# Side-chain changes in a nanobody against a deltaproteobacterial low-complexity protein

The starting design was a 120-residue nanobody that set all three CDRs against loops of its target, a low-complexity protein from Deltaproteobacteria. All structures here were modelled, and every binding outcome was predicted from them rather than measured.

Target: MAELNKDKFEEMVRNGEITPNVSLNGLDLRESNLRSAFLVGANMSGSKLQNSNLACANLESADLEGADLRGCNLSYTSFRNANLKNANLKKAYFEYTDFRGANLQGTNFEDTSGQKIV

Starting nanobody: EVQLVESGGGLVQPGGSLRLSCTTSTSLFDLDLVGWYRQAPGKQRELVASIARGGGIRYADSMKGRFTISRDNARNTVFLEMNNLTTEDTAVYYCNALFFWGLFELEDYWGQGTQVTVSS

Predicted complex (target, then binder):
């Protein structure tokens, strides 16, 4: 993957082409449509995800350390056992969002809304 | 309009097993999430298990290890295998499907429900 961008990644998500442990760290995915994405074990540390739709996505065991998730729709998103250390979830929306087992050290939950499972 | 048809409910003794089926009128690839909820008399509806289009599976903690959700995309069917049932599992079980057509805009669809009764 010599060059991966938002549009190409969104296409891969729609087509079910993502495998476990995909490496996406630092990728700019702002305002992307990643609903229902299979992102188990993904390396997304430092990724820019502001204002993206991650509803119903599976991010179990993903590395999201320092990722910017401000304003995301996280309805029905699984972060079970994910690393969210120092991630920014300011203004994110939760509904049945699952954080069980996640590392939430330093995670910014300011101005978040909705229901989450911890 | 998506239609969901549940089947497989019934009466079972404690310790028994049941397999619930939910057949959707559209391809499972057209839906973001399909799952099972249950509602016991006098209680709020609660999530049991769900499976997302991308394959992500969620279970309520109380069902983990006893219930298994799976799907058959060719038959547009989602299954709930329920094992080691107790009287606390007695409820109407509903199939639910979600489709997000916008960032926060969704359609949700519900089946009519299938009764599961666990009684000695």
């Amino acid at each position: 993957m010599a060059e991966l961008n938002k549009d190409k990644f969104e296409e891969m998500v729609r087509n079910g082409e993502i495998t476990p442990n995909v490496s996406l760290n630092g990728l700019d995915l702002r305002e992307s449509n990643l609903r229902s994405a299979f992102l188990v074990g993904a390396n997304m540390s430092g990724s820019k995800l502001q204002n993206s739709n991650l509803a119903c996505a599976n991010l179990e065991s993903a590395d999201l350390e320092g990722a910017d998730l401000r304003g995301c729709n996280l309805s029905y998103t699984s972060f079970r056992n994910a690393n969210l250390k120092n991630a920014n979830l300011k203004k994110a929306y939760f509904e049945y969002t699952d954080f069980r087992g996640a590392n939430l050290q330093g995670t910014n939950f300011e101005d978040t809304s909705g229901q989450k499972i911890v | 309009e998506v239609q969901l048809v549940e089947s497989g409910g019934g009466l079972v003794q404690p310790g028994g097993s049941l397999r619930l089926s939910c057949t959707t009128s559209t391809s499972l690839f057209d839906l973001d999430l399909v799952g099972w909820y249950r509602q016991a008399p006098g209680k709020q509806r609660e999530l049991v298990a769900s499976i997302a289009r991308g394959g992500g599976i969620r279970y309520a903690d109380s069902m983990k290890g006893r219930f298994t959700i799976s799907r058959d995309n060719a038959r547009n069917t989602v299954f709930l295998e329920m094992n080691n049932l107790t009287t606390e599992d007695t409820a109407v079980y509903y199939c639910n499907a979600l489709f997000f057509w916008g960032l926060f805009e969704l359609e949700d669809y519900w089946g009519q429900g299938t009764q599961v009764t666990v009684s000695s």

Numbering runs sequentially along each chain, with no antibody scheme. In CDR1, Asp32 formed a salt bridge with target Arg35 and hydrogen bonded to target Ser36, while Leu33 lay against target Cys56 and Tyr76. In CDR2, Arg58 hydrogen bonded to the target backbone at Tyr76 and Tyr96. CDR3 contributed hydrophobic side chains, including Phe100 over target Ala55 and Cys56.

## R53S

Computationally, the variant carrying R53S bound less favorably than the starting design. Arg53 in CDR2 had rested on target Ser36, close to the like charge of target Arg35. Serine removed that charge, but the variant could not be placed reliably. Arginine's packing may have outweighed the repulsion, and Arg53 stayed.

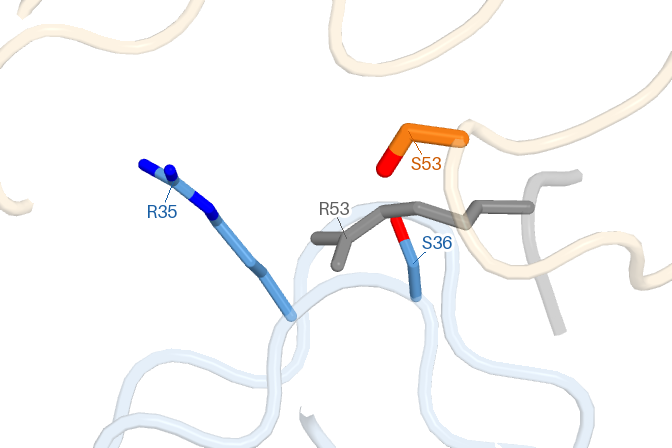
R53S beside target Arg35 and Ser36, with the old side chain gray, the new one orange and target residues blue. These views use one predicted model apiece and draw its polar contacts as dashes; the text goes by what most predictions agree on, which may be fewer bonds.

## F100Y

After F100Y, the nanobody was predicted to bind tighter, and this variant became the incumbent. Both rings at this CDR3 position covered target Ala55 and Cys56, with a backbone hydrogen bond to target Arg35. A hydroxyl may suit the polar surroundings, but the unchanged contacts did not explain the gain.

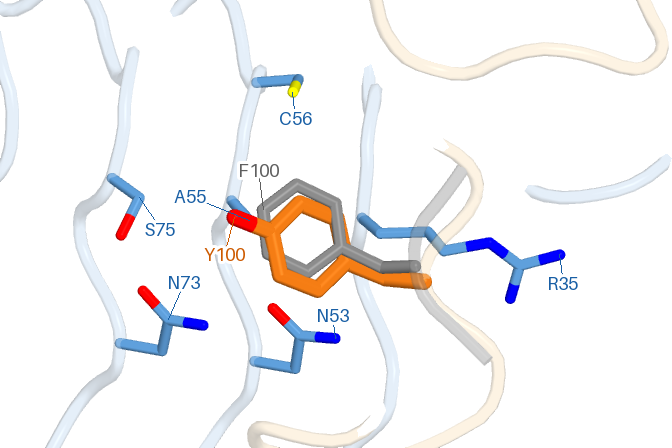
F100Y with target Arg35, Ala55 and Cys56.

## Y100W

Incorporating Y100W left predicted affinity about the same. Tryptophan kept tyrosine's contacts and also reached target Ser75 and Tyr76. The site apparently had room for a larger aromatic without rewarding it, and Tyr100 remained.

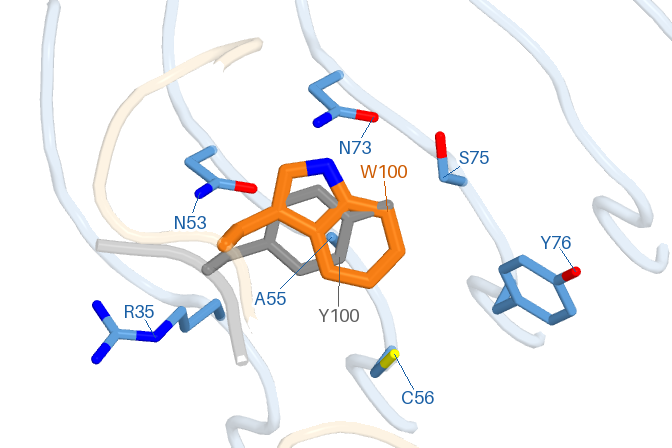
Y100W with target Ala55, Cys56, Ser75 and Tyr76.

## F99L

When F99L went into CDR3, computed affinity held. Phe99 had leaned on target Arg35, whereas leucine only grazed it, suggesting that this packing contributed little. The incumbent kept Phe99.

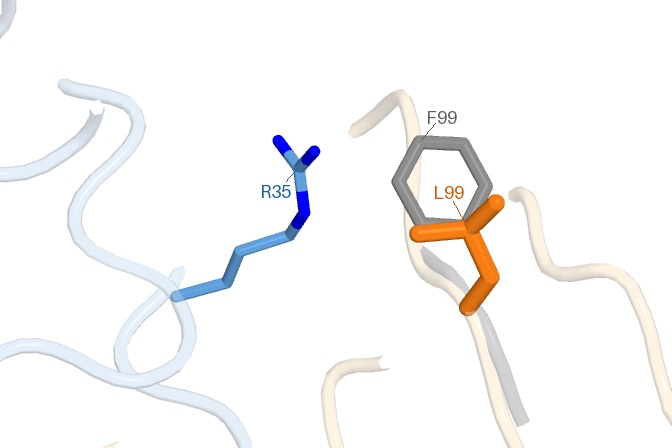
F99L next to target Arg35.

## D32E

Once D32E was introduced, the nanobody became a far weaker predicted binder. Asp32 had combined its salt bridge to target Arg35 with a hydrogen bond to target Ser36 and packing on target Cys56. With glutamate, no dependable binding orientation emerged. The charge was unchanged, so the extra methylene probably fitted this compact network poorly. Asp32 stayed.

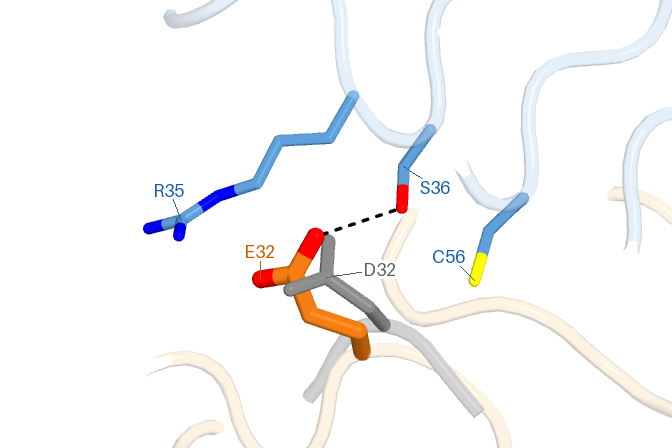
D32E with target Arg35, Ser36 and Cys56.

## G56V

In the models, the G56V variant bound more favorably than the incumbent and replaced it. Gly56 in CDR2 had scarcely reached target Asn58, while valine nestled against both Asn58 and Ser78, plausibly filling empty space. Elsewhere, binder Leu103 gained contact with target Asn51, and binder Ala52 lost its packing on target Cys56.

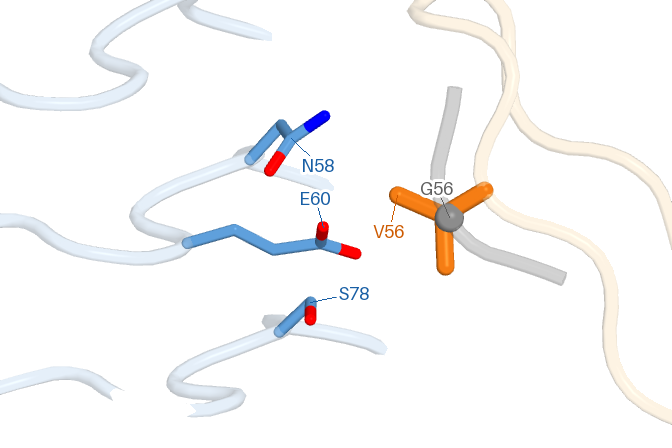
G56V with target Asn58, Glu60 and Ser78.

## F104Y

After F104Y, the nanobody was expected to bind more loosely. Phe104 in CDR3 had sat against target Asn73 and Tyr93, but tyrosine merely brushed target Asn51 and Gly71.

The hydroxyl seemed to shift the surrounding loop. Binder Leu103 traded target Asn51 for Glu31 and Asn33, while binder Phe99 and Tyr100 lost their packing on target Arg35 and Cys56, respectively. Phe104 was retained.

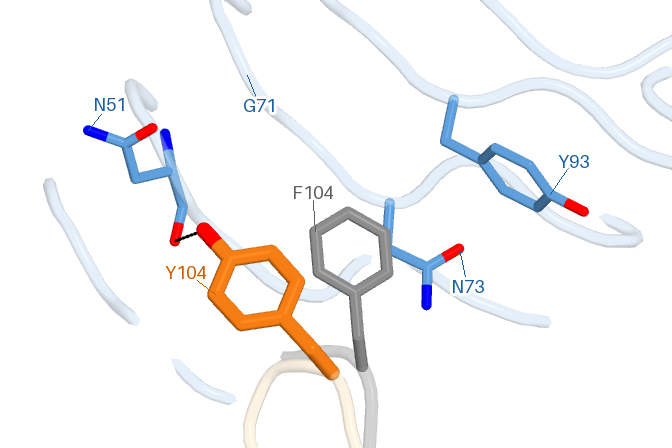
F104Y with target Asn51, Gly71, Asn73 and Tyr93.

## Y100E

Incorporating Y100E sharply reduced predicted affinity, and the change was dropped. In the incumbent, Tyr100 lay across target Arg35, Ala55, Cys56 and Ser75, with its backbone bond to Arg35. The glutamate variant gave no trustworthy complex. Burying a carboxylate where a ring had covered small, uncharged residues was probably costly.

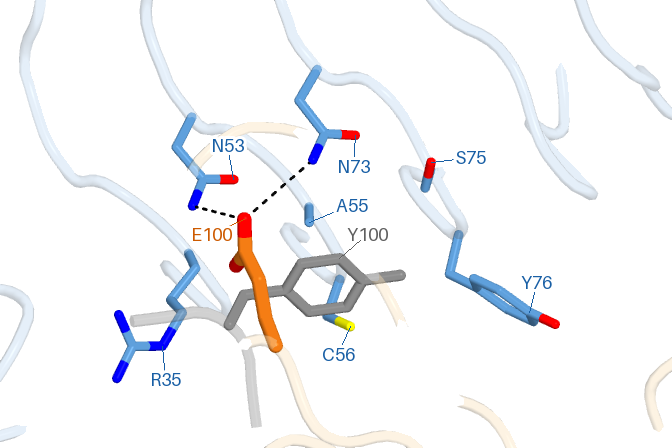
Y100E with target Arg35, Ala55, Cys56 and Ser75.

## D32E alongside Val56

When D32E went into the incumbent carrying Val56, computed affinity again fell steeply. Aspartate had still engaged target Arg35, Ser36 and Cys56, and glutamate again left the placement uncertain. The added CDR2 packing evidently could not compensate, so Asp32 remained.

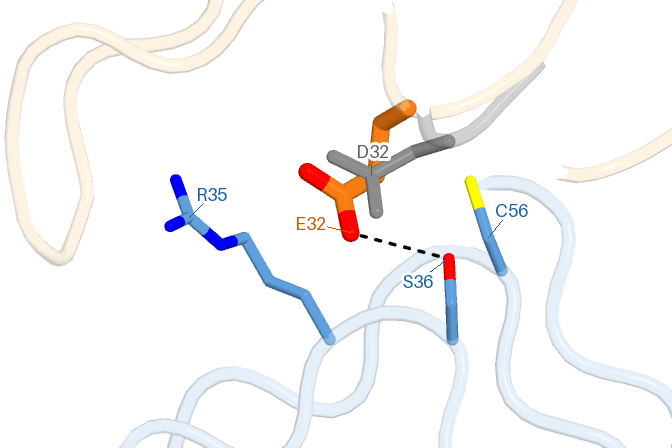
D32E near target Arg35, Ser36 and Cys56.

## W101P

Once W101P was introduced, the nanobody became a tighter predicted binder and the new incumbent. For all its bulk, Trp101 in CDR3 had only skimmed target Asn33. Pro101 made a backbone hydrogen bond to that residue, and binder Tyr100 gained one to target Asn53. Proline restricts backbone rotation, so it may have held the loop in a shape suited to these asparagines.

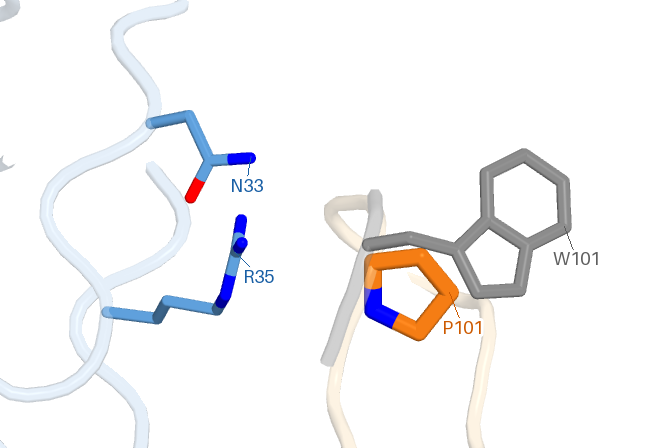
W101P with target Asn33 and Arg35.

## R58V

Computationally, the R58V variant bound comparably to the incumbent. Arg58 in CDR2 had packed against target Tyr76 and bonded to the target backbone at Tyr76 and Tyr96. Valine made only glancing contact with target Tyr96 and Ile117. The contacts did not explain why this cost so little, and Arg58 stayed.

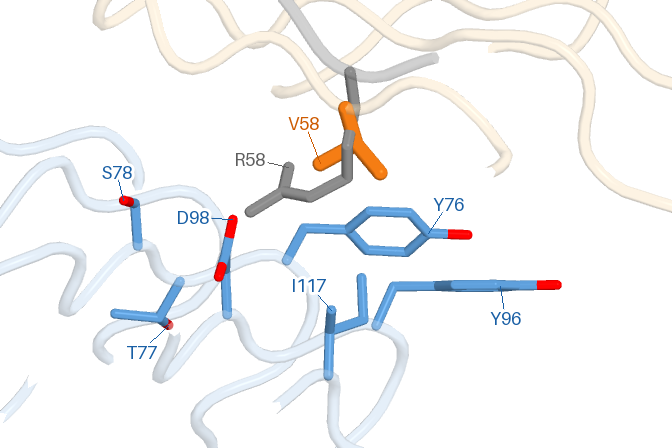
R58V with target Tyr76, Tyr96 and Ile117.

## Y100D

After Y100D, the nanobody was predicted to bind far more loosely. Tyr100 had covered target Ala55, Cys56 and Ser75 and made a backbone hydrogen bond to target Asn53. Aspartate yielded no reliable arrangement. Short and charged, it was presumably a poor substitute for a broad ring, and tyrosine was kept.

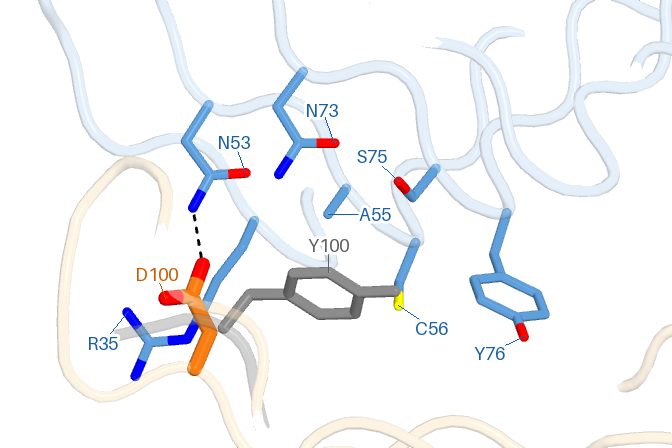
Y100D with target Asn53, Ala55, Cys56 and Ser75.

## R58G

Incorporating R58G reduced predicted affinity, so the incumbent stood. Arginine's interactions with target Tyr76 and Tyr96 vanished, and glycine found no consistent partner. A new salt bridge between binder Asp61 and target Arg100 did not make up the difference. Since valine had been tolerated, the loss may reflect glycine's flexibility or lack of a side chain more than the missing hydrogen bonds.

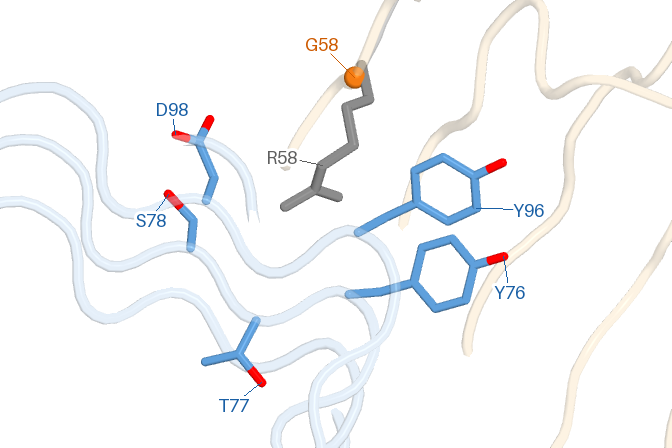
R58G with target Tyr76, Ser78 and Tyr96.

## L98K

When L98K went into CDR3, computed affinity rose, and the change was carried forward. Leucine and lysine both rested on target Tyr76, so the contacts offered no clear cause. Lysine's methylenes may have preserved the packing while its amine stayed hydrated.

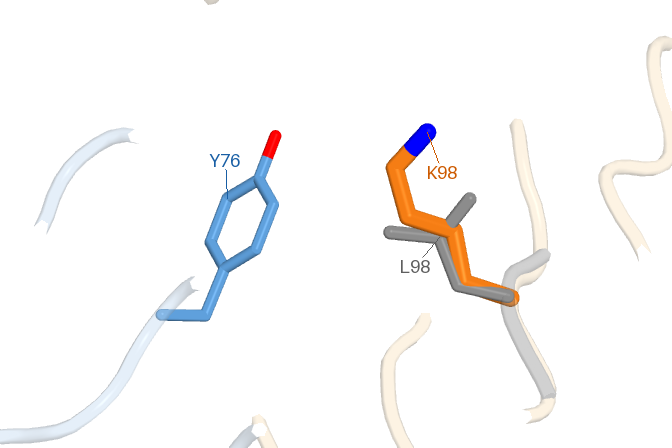
L98K beside target Tyr76.

## A52T

Once A52T was introduced, the nanobody became a tighter binder in the models, making this variant the incumbent. By then, Ala52 in CDR2 was only lightly touching target Cys56. Threonine restored packing there, probably because its small, branched side chain spanned the gap.

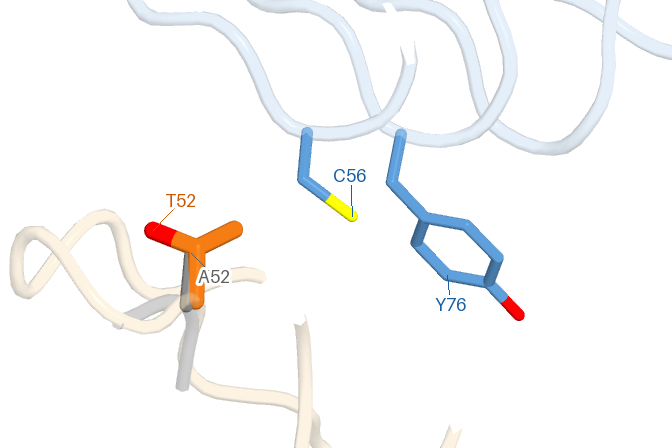
A52T with target Cys56 and Tyr76.

## L33R

Computationally, the L33R variant bound far less favorably than the incumbent and was discarded. Leu33 in CDR1 had bridged target Cys56 and Tyr76, while arginine kept only Tyr76. Binder Arg58 also lost its hold on target Tyr76 and Tyr96 and ended up near the like charge of target Arg100. A long, charged side chain on this hydrophobic patch apparently disturbed CDR2 as well.

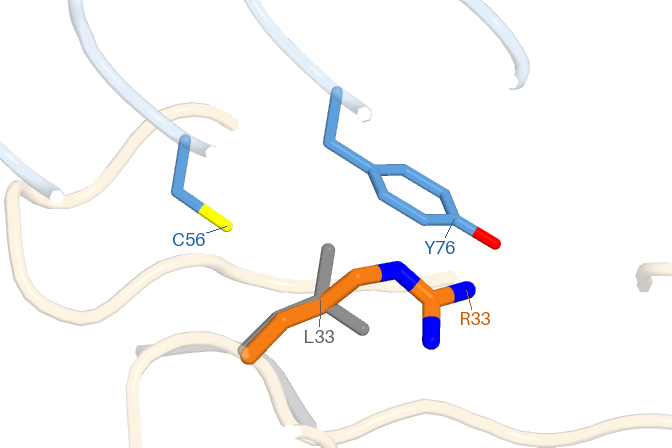
L33R with target Cys56 and Tyr76.

## D32E alongside Thr52, Lys98 and Pro101

After D32E in this background, the nanobody was expected to bind more loosely, though the penalty was smaller than before. Glutamate now reproduced aspartate's contacts with target Arg35, Ser36 and Cys56, and binder Pro101 gained a backbone hydrogen bond to target Arg35. Those contacts did not account for the loss, although the longer side chain may have made them under strain. Asp32 stayed.

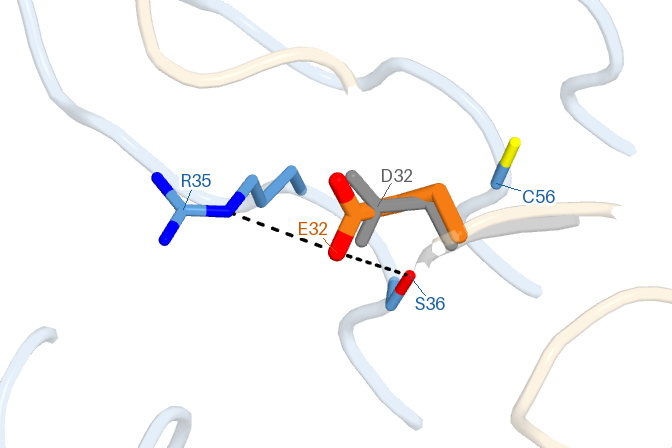
D32E among target Arg35, Ser36 and Cys56.

## Y100R

Incorporating Y100R greatly reduced predicted affinity. Tyrosine had packed over target Ala55, Cys56 and Ser75, with a backbone bond to target Asn53, but the arginine variant could not be positioned with confidence. Both signs of charge had now fared badly here, pointing to a preference for a neutral aromatic. Tyr100 remained.

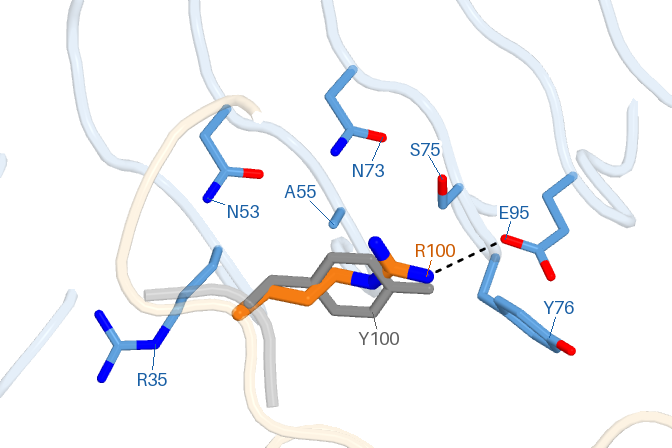
Y100R with target Asn53, Ala55 and Ser75.

## L103F

When L103F went into CDR3, computed affinity fell. Leucine had fitted against target Asn51, Asn53 and Asn73. Phenylalanine lay on target Ser52 and Asn53 instead, with a backbone hydrogen bond to target Asn73. The rigid ring probably matched the asparagine cluster less well, and Leu103 was kept.

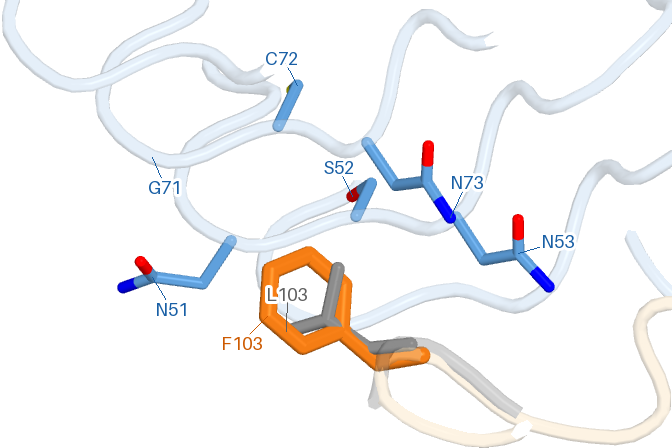
L103F with target Asn51, Ser52, Asn53 and Asn73.

## The resulting design and what this target wants

The best design combined A52T, G56V, L98K, F100Y and W101P. It was predicted to bind far better than the start, with a confidently modelled interface.

Final nanobody: EVQLVESGGGLVQPGGSLRLSCTTSTSLFDLDLVGWYRQAPGKQRELVASITRGGVIRYADSMKGRFTISRDNARNTVFLEMNNLTTEDTAVYYCNAKFYPGLFELEDYWGQGTQVTVSS

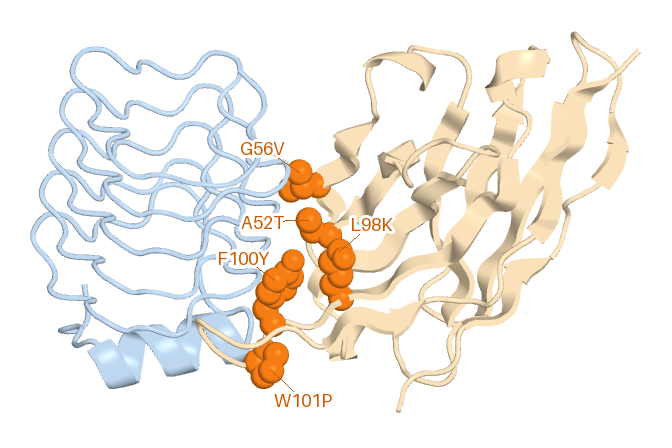
The whole final complex, with the target pale blue, the binder pale orange and side chains that differ from the start as orange spheres.

The predictions favored an interface built on binder positions 32, 33 and 100. Position 32 did best with aspartate facing target Arg35 and Ser36, and position 33 with leucine across target Cys56 and Tyr76. Position 100 called for a neutral aromatic over target Ala55, Cys56 and Ser75, with tyrosine and tryptophan about equal.

Around that core, the models preferred small branched side chains at binder positions 52 and 56, lysine at 98, proline at 101 and leucine at 103. Binder position 58 accepted arginine or valine, and 99 accepted phenylalanine or leucine. Binder Tyr37, Leu47 and Ile57 also met target Tyr76, Tyr96 and Arg80, respectively, but were never varied.

The predictions argued most strongly against a charge at binder position 100, arginine at 33 and glutamate at 32. They also disfavored serine at 53, glycine at 58, phenylalanine at 103 and tyrosine at 104.